The target is a bacterial HicA family toxin from a type II toxin-antitoxin system.

Target sequence: MARLPVCSGEEAVRAFVRAGWQLARQKGSHLSLTKPGNPNVLTVPLHRELDRGLLRALIRKAGLTVEEFEKLLR

Starting antibody Fv, numbered sequentially along each chain: VH: QVQLVESGGGVVQPGRSLRLSCAASGFKVSKYNTHWVRQAPGKGLEWVALIHFILGIEYYADSVKGRFTISRDNSKNTVYLQVNTLRAEDTALYYCARIGDFDPEGSDYGNDYWGQGTLVTVSS VL: QSVLTQPPSVSAAPGQMVTISCSGSSSYLDDEDVSWYQHLPGTAPKLLIYDGDKRPSGIPDRFSGSKSGTSVTLGITGLQTGDEADYYCGTFGENPFTYVFGGGTKLTVL

The two are predicted to dock like this:
């Protein structure tokens, strides 16, 4: 498996915004993102360290490779 | 303890501008969303604007879009509302608030915090 | 005009109960997105109910939120004279991260 970066929910949201996702809704500690033309909704918990399985699923739903996502974290 | 204090209100003529300030203590404005809500005399509450803590993304009510600008200065722990091209209908008591249905830290969910308001009067 | 519709006023005697309704004008109103606020004259607004039916710490259980058909409802039991205030429902607007309040309901405790 490709090596997944460790990141916070806030860092992941920033990366997804750079990939063209838009903040859509917030509730509690969770933030949802949408992208025009994409039926998926990304729901990101704003924890200091995201669960790695969840992060992998979010990256896939965003249509990104791990490498593309890692580049957007920078 | 969490506190929000508004300032910068006053009496101005139509077409003029003011900058309202919301000084926060007991939390970092860089970690929470801050709202502006106003109440015109004899009217109900009206939501005005929000600055989201992630990337400082700004959202506005249609009634003020293009005329008002929300911003923040993290070093002063202060949120601003620049109110431009003022009209008589902008006369209101302006509150800033941290509203409790979102809490990214998870410790304060369901709690809201409001200032006491700053009065803007637009008078010819 | 408000997107959310509330009755302009309600009244009841001390110890009785009232309900205050909140309904959307054009689309379904998701009760999990509704909050209720109390606004006493001369004070800041105060959150009473969030997520449709949850109470913040310090709000007594005589304040409740529920759904009735297409409306969301604030219930207040055991009315006290200190409950005399304006009450607002609020929910998300049509655009992301925007909000809308109802027009408000004046509660008189007779």

None of these binders has been made or assayed; all structures and binding effects are predictions.

## Mutant 1

Changing H:Phe53 to Met and L:Glu32 to Trp improves the modelled interface. (H: and L: mark the heavy and light chains; unprefixed residues are the target's.) In CDR-H2, methionine still lies against Glu10 but no longer reaches Leu46. In CDR-L1, tryptophan gives up a backbone hydrogen bond to Lys27 and finds no steady partner.

The benefit may be indirect: although some other contacts lapse, H:Ile54, H:Leu55 and H:Tyr59 gain packing against Arg14, Arg18 and Leu23, respectively. This mutant becomes the parent sequence.

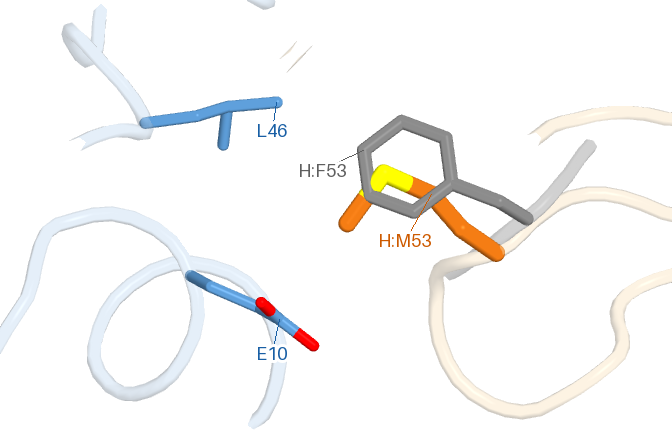
H:Phe53 to Met near Glu10 and Leu46, with the old side chain gray, the new one orange and target residues blue. Here and below, any dashes link polar atoms that lie close in one sampled model; a bond that most other predictions lack is treated as absent in the text.

## Mutant 2

With L:Asp31 to Glu and L:Phe97 to Trp, predicted affinity is essentially unchanged. The CDR-L1 aspartate's backbone hydrogen bond to Arg25 and salt bridge with Lys27 disappear. In CDR-L3, tryptophan covers Leu23 through Gln26 as phenylalanine does and adds a hydrogen bond to the Ala24 backbone. Gains and losses may cancel, and the parent sequence stays.

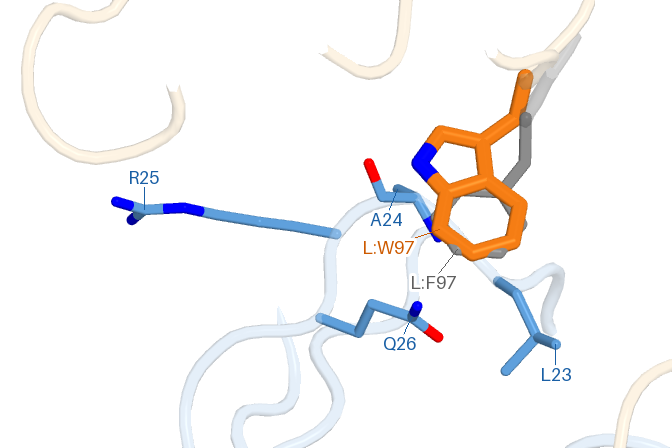
L:Phe97 to Trp beside Leu23, Ala24, Arg25 and Gln26.

## Mutant 3

H:Asn33 to Gly with H:Phe102 to Arg ranks far worse. Glycine removes a marginal CDR-H1 contact with Gln26. In CDR-H3, phenylalanine rests against Gln26 and Leu46, whereas arginine keeps only Leu46, adding a hydrogen bond to its backbone. The binder also shifts on the target, perhaps because this site suits a nonpolar side chain.

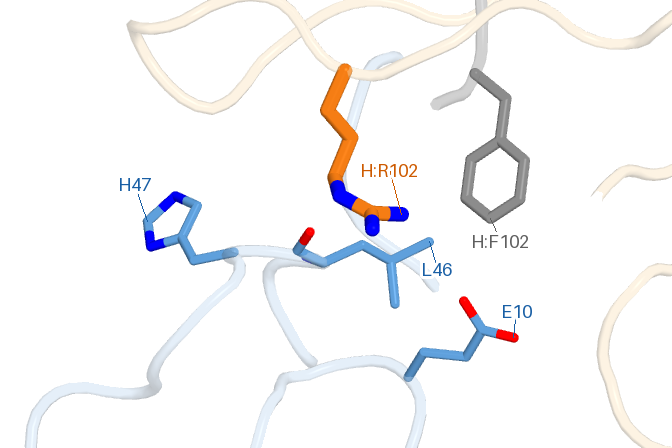
H:Phe102 to Arg near Glu10, Leu46 and His47, with the old binder overlaid on the new pose.

## Mutant 4

H:His52 to Arg and H:Phe102 to Leu are predicted to impair binding severely. No reliable binding arrangement emerges, so the new contacts are unknown. In the parent sequence, the CDR-H2 histidine touches Leu23 and hydrogen-bonds to Gln26. A long, charged arginine plausibly disrupts this fit, though the milder leucine edit cannot be cleared.

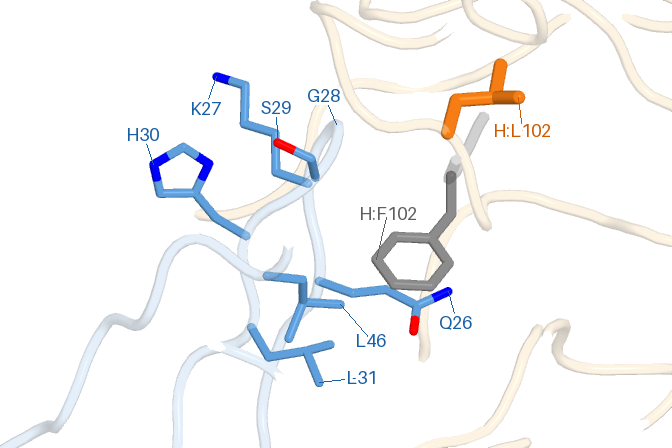
H:Phe102 to Leu, placed on the earlier pose near Gln26, Leu31 and Leu46.

## Mutant 5

The modelled interface deteriorates with L:Tyr28 to Thr and L:Phe97 to Lys. The CDR-L1 position has no steady target contact in either form. Lysine retains the ring's contacts with Leu23 and Ala24 but loses Arg25 and Gln26. A broad aromatic face probably covers this strand better than a flexible cation near Arg25.

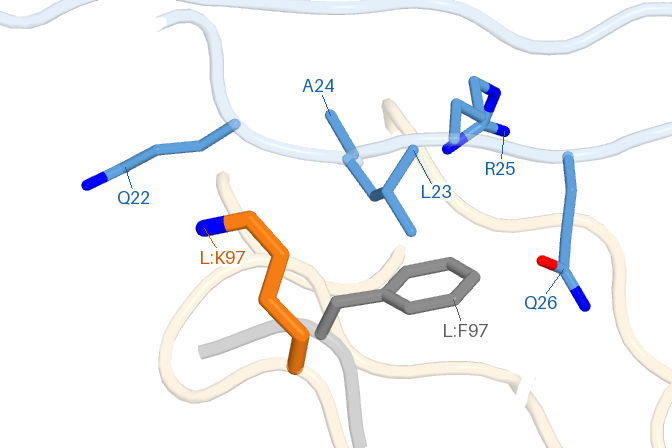
L:Phe97 to Lys alongside Gln22 through Gln26.

## Mutant 6

H:Pro104 to Gly and L:Phe92 to Leu are expected to reduce affinity. Both proline and glycine in CDR-H3 only graze the loop around Leu46. In CDR-L3, leucine meets Arg25 where phenylalanine meets Gln26. The three CDR-H2 contacts gained in mutant 1 vanish, suggesting effects that spread across the interface.

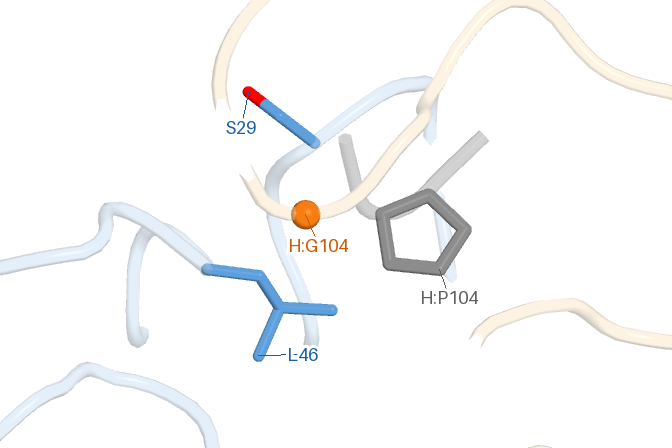
H:Pro104 to Gly near Ser29 and Leu46.

## Mutant 7

Pairing H:Pro104 to Gly with L:Asp33 to Pro lowers predicted affinity. Glycine gains a main-chain hydrogen bond with Leu46, and the CDR-L1 proline lies against Lys27 as the aspartate does. The contacts do not explain the decline; altered loop flexibility or the loss of negative charge near Lys27 might.

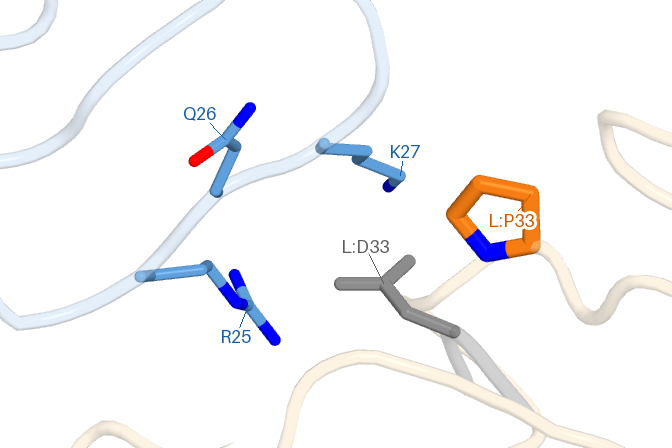
L:Asp33 to Pro beside Arg25, Gln26 and Lys27.

## Mutant 8

The mutant carrying H:Ile54 to Gly and L:Phe97 to Trp ranks far worse. It cannot be placed on the target with confidence. Since the tryptophan is tolerated in mutant 2, suspicion falls on glycine, which removes the CDR-H2 side chain that nestles against Glu10, Val13 and Arg14 on the target helix.

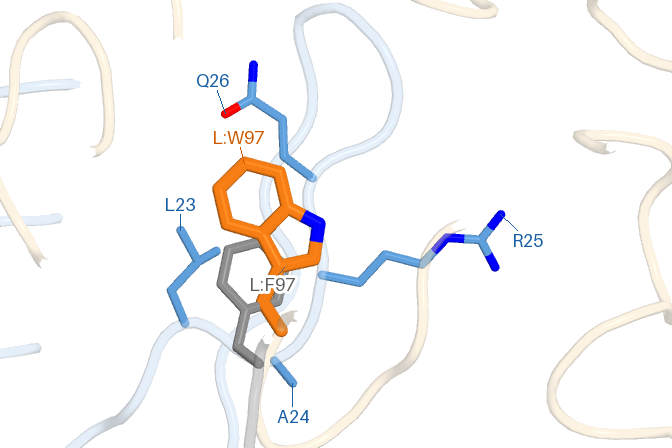
L:Phe97 to Trp with Leu23 through Gln26.

## Mutant 9

Predicted affinity is much lower after H:Leu55 to Asp and H:Asp103 to Ala. The CDR-H2 leucine spans Arg14, Val17 and Arg18, while aspartate offers only a salt bridge to Arg14. In CDR-H3, alanine brushes Gly28 and Ser29, replacing a residue without a steady partner. An exposed ion pair seems a poor exchange for nonpolar packing along the helix.

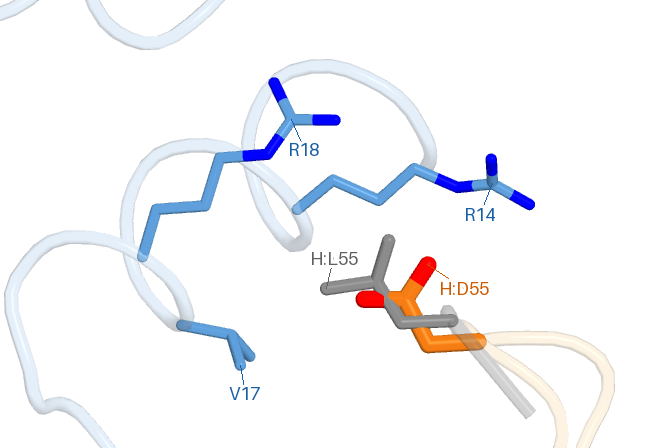
H:Leu55 to Asp facing Arg14, Val17 and Arg18.

## Mutant 10

With H:Tyr59 to Trp and H:Asp101 to Thr, the modelled interface deteriorates sharply. The CDR-H2 tyrosine's packing against Leu23 goes, as does the CDR-H3 aspartate's faint contact with Gly28. The binder moves, separating H:Leu55 from Arg18 and H:Phe102 from Leu46. The larger ring may not fit, but either edit could be responsible.

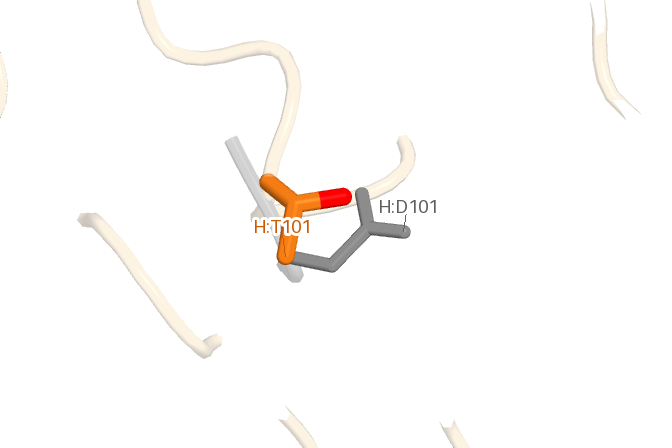
H:Asp101 to Thr, with the old binder superimposed on the new pose.

## Mutant 11

H:Tyr59 to Ser and L:Phe92 to Gly are expected to reduce affinity greatly. The original rings rest on Leu23 and Gln26, respectively, and neither small replacement keeps hold of the target. Losing cover of this strand from both chains at once is the likely cost.

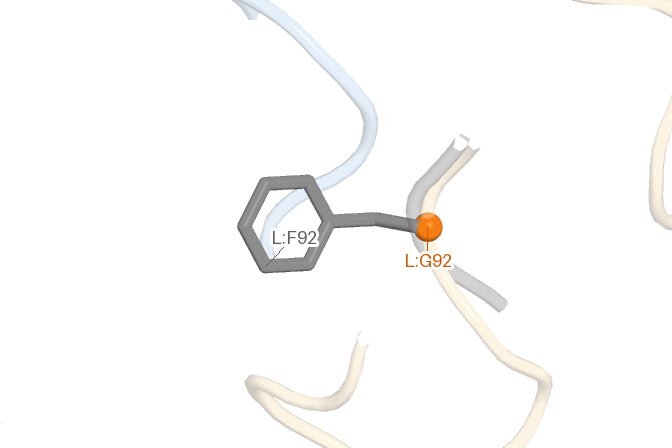
L:Phe92 to Gly, with the old binder aligned to the new pose.

## Mutant 12

L:Asp33 to Arg together with L:Asp51 to Leu is predicted to impair binding. Arginine preserves the Lys27 contact but brings positive charge close to Arg25. In CDR-L2, leucine skims Lys27 and Gly28, where aspartate has no steady contact. Removing two acids and adding a base probably suits this basic patch poorly.

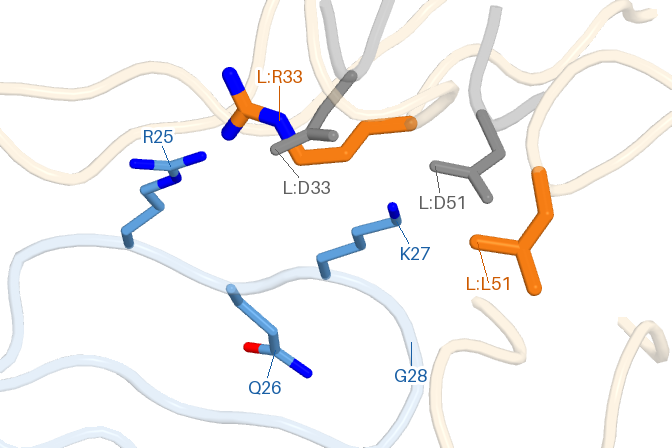
L:Asp33 to Arg and L:Asp51 to Leu near Arg25 through Gly28.

## Mutant 13

L:Tyr28 to Asp with L:Asp30 to Asn ranks about the same. Neither CDR-L1 position engages the target steadily before or after, which fits the neutral result. The parent sequence is still mutant 1.

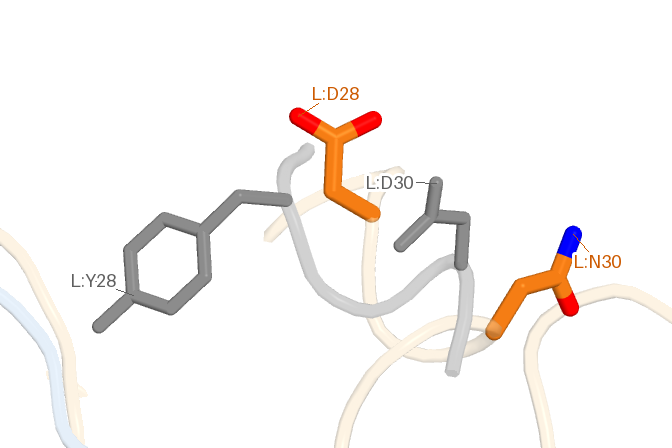
L:Tyr28 to Asp and L:Asp30 to Asn, with the old binder overlaid on the new pose.

## Mutant 14

H:Met53 to Gln and H:Phe102 to Val are expected to enhance affinity. Methionine simply leans on Glu10, whereas glutamine, with its polar amide, hydrogen-bonds to it. Valine keeps the contacts with Gln26 and Leu46, and the nearby H:Gly100 backbone gains a hydrogen bond to Gln26, possibly because the smaller side chain lets CDR-H3 settle. The two contributions cannot be separated, and both edits enter the parent sequence.

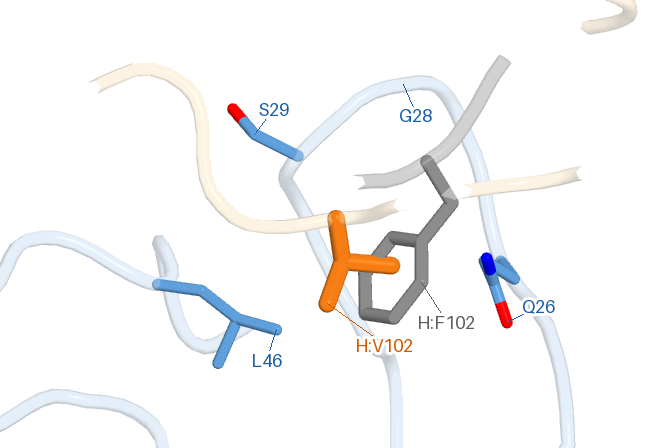
H:Phe102 to Val near Gln26, Gly28, Ser29 and Leu46, with the old binder aligned to the new pose.

## Mutant 15

After H:Pro104 to Glu and L:Asp31 to Arg, predicted affinity is lower. In the new parent sequence, proline sits against Ser29 and aspartate forms a salt bridge with Arg25. Glutamate finds no lasting partner, and arginine only brushes Arg25, whose charge it shares. Both losses plausibly matter.

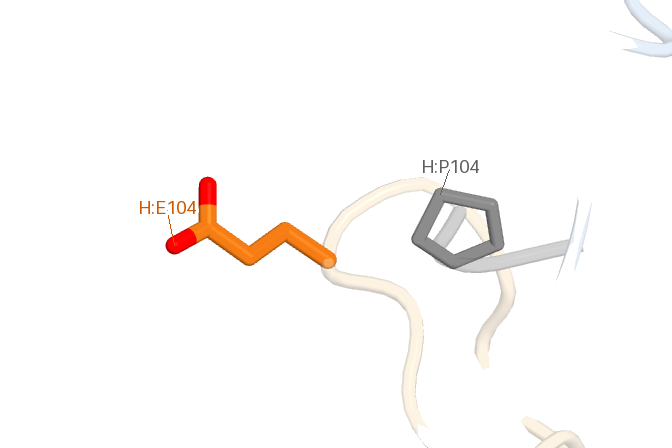
H:Pro104 to Glu, with the old binder superimposed on the new pose.

## Mutant 16

Combining H:Tyr59 to Leu with H:Pro104 to Val ranks far worse. Their respective contacts with Leu23 and Ser29 disappear, along with the hydrogen bond from H:Gln53 to Glu10 and a salt bridge between H:Asp103 and Arg48. Both replacements are nonpolar, so hydrophobicity alone appears insufficient without a matching shape.

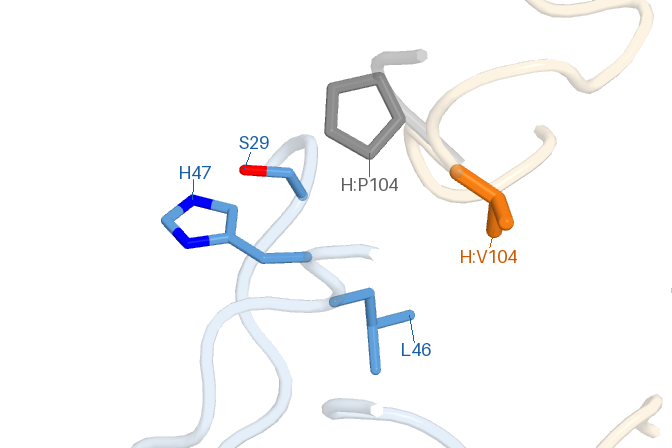
H:Pro104 to Val near Ser29, Leu46 and His47.

## Mutant 17

The modelled interface deteriorates greatly with L:Asp33 to Ser and L:Phe92 to Lys. Serine lets go of Lys27, and lysine trades ring packing against Gln26 for a hydrogen bond to its backbone. CDR-H2 also loses contacts with Arg14, Arg18 and Leu23. As in mutant 12, a more positive light chain may be unwelcome opposite Arg25 and Lys27.

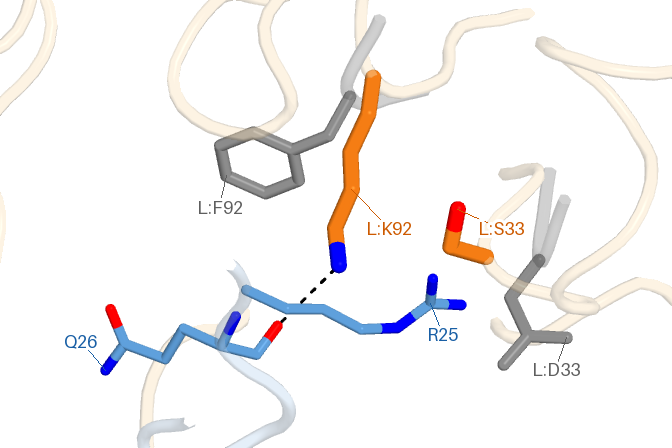
L:Phe92 to Lys and L:Asp33 to Ser near Arg25 and Gln26, with the old binder overlaid on the new pose.

## Mutant 18

H:Leu55 to Thr and H:Asp103 to Ser are predicted to impair binding strongly. The shorter threonine keeps Val17 but misses Arg14 and Arg18, while serine forfeits the salt bridge to Arg48. Reduced helix coverage echoes mutant 9, although the lost ion pair may contribute here too.

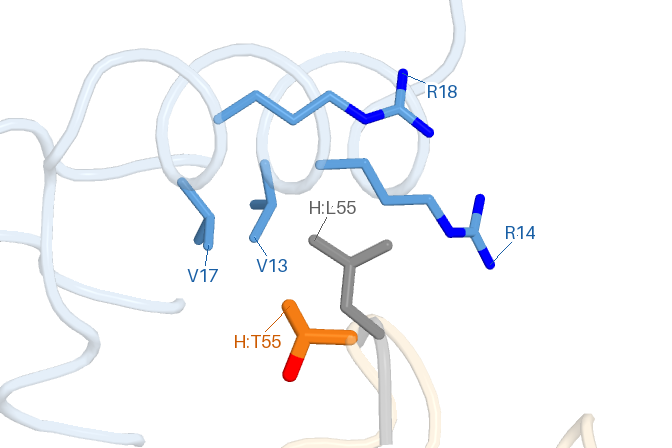
H:Leu55 to Thr facing Val13, Arg14, Val17 and Arg18.

## The resulting design

Mutant 14 is the best design overall, ranking better than the start with a confidently modelled interface. Its net edits are H:Phe53 to Gln, H:Phe102 to Val and L:Glu32 to Trp.

Final sequence: VH: QVQLVESGGGVVQPGRSLRLSCAASGFKVSKYNTHWVRQAPGKGLEWVALIHQILGIEYYADSVKGRFTISRDNSKNTVYLQVNTLRAEDTALYYCARIGDVDPEGSDYGNDYWGQGTLVTVSS VL: QSVLTQPPSVSAAPGQMVTISCSGSSSYLDDWDVSWYQHLPGTAPKLLIYDGDKRPSGIPDRFSGSKSGTSVTLGITGLQTGDEADYYCGTFGENPFTYVFGGGTKLTVL

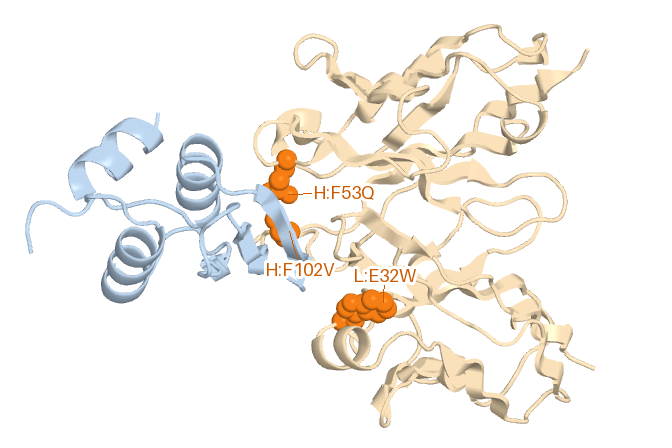
The final complex, with the target pale blue, the binder pale orange and side chains that differ from the start as orange spheres.

Because every edit comes in a pair, preferences at single positions are inferences. The predictions favor substantial aliphatic side chains at H:Ile54 and H:Leu55 against the helix from Glu10 to Arg18. Along the strand from Leu23 to Gln26 they favor rings: H:His52, H:Tyr59, L:Phe92 and L:Phe97, the last apparently tolerating tryptophan. A compact H:Val102 suffices against Gln26 and Leu46, with H:Pro104 retained beside Ser29.

Around this packing, the predictions favor a hydrogen-bond partner for Glu10 at H:Gln53 and acids facing the target's bases: L:Asp31 and L:Glu94 at Arg25, L:Asp33 at Lys27, and H:Asp103 and H:Glu105 at Arg48. They argue against shrinking H:Ile54 or H:Leu55, stripping rings from the strand, and placing positive charge near Arg25 and Lys27.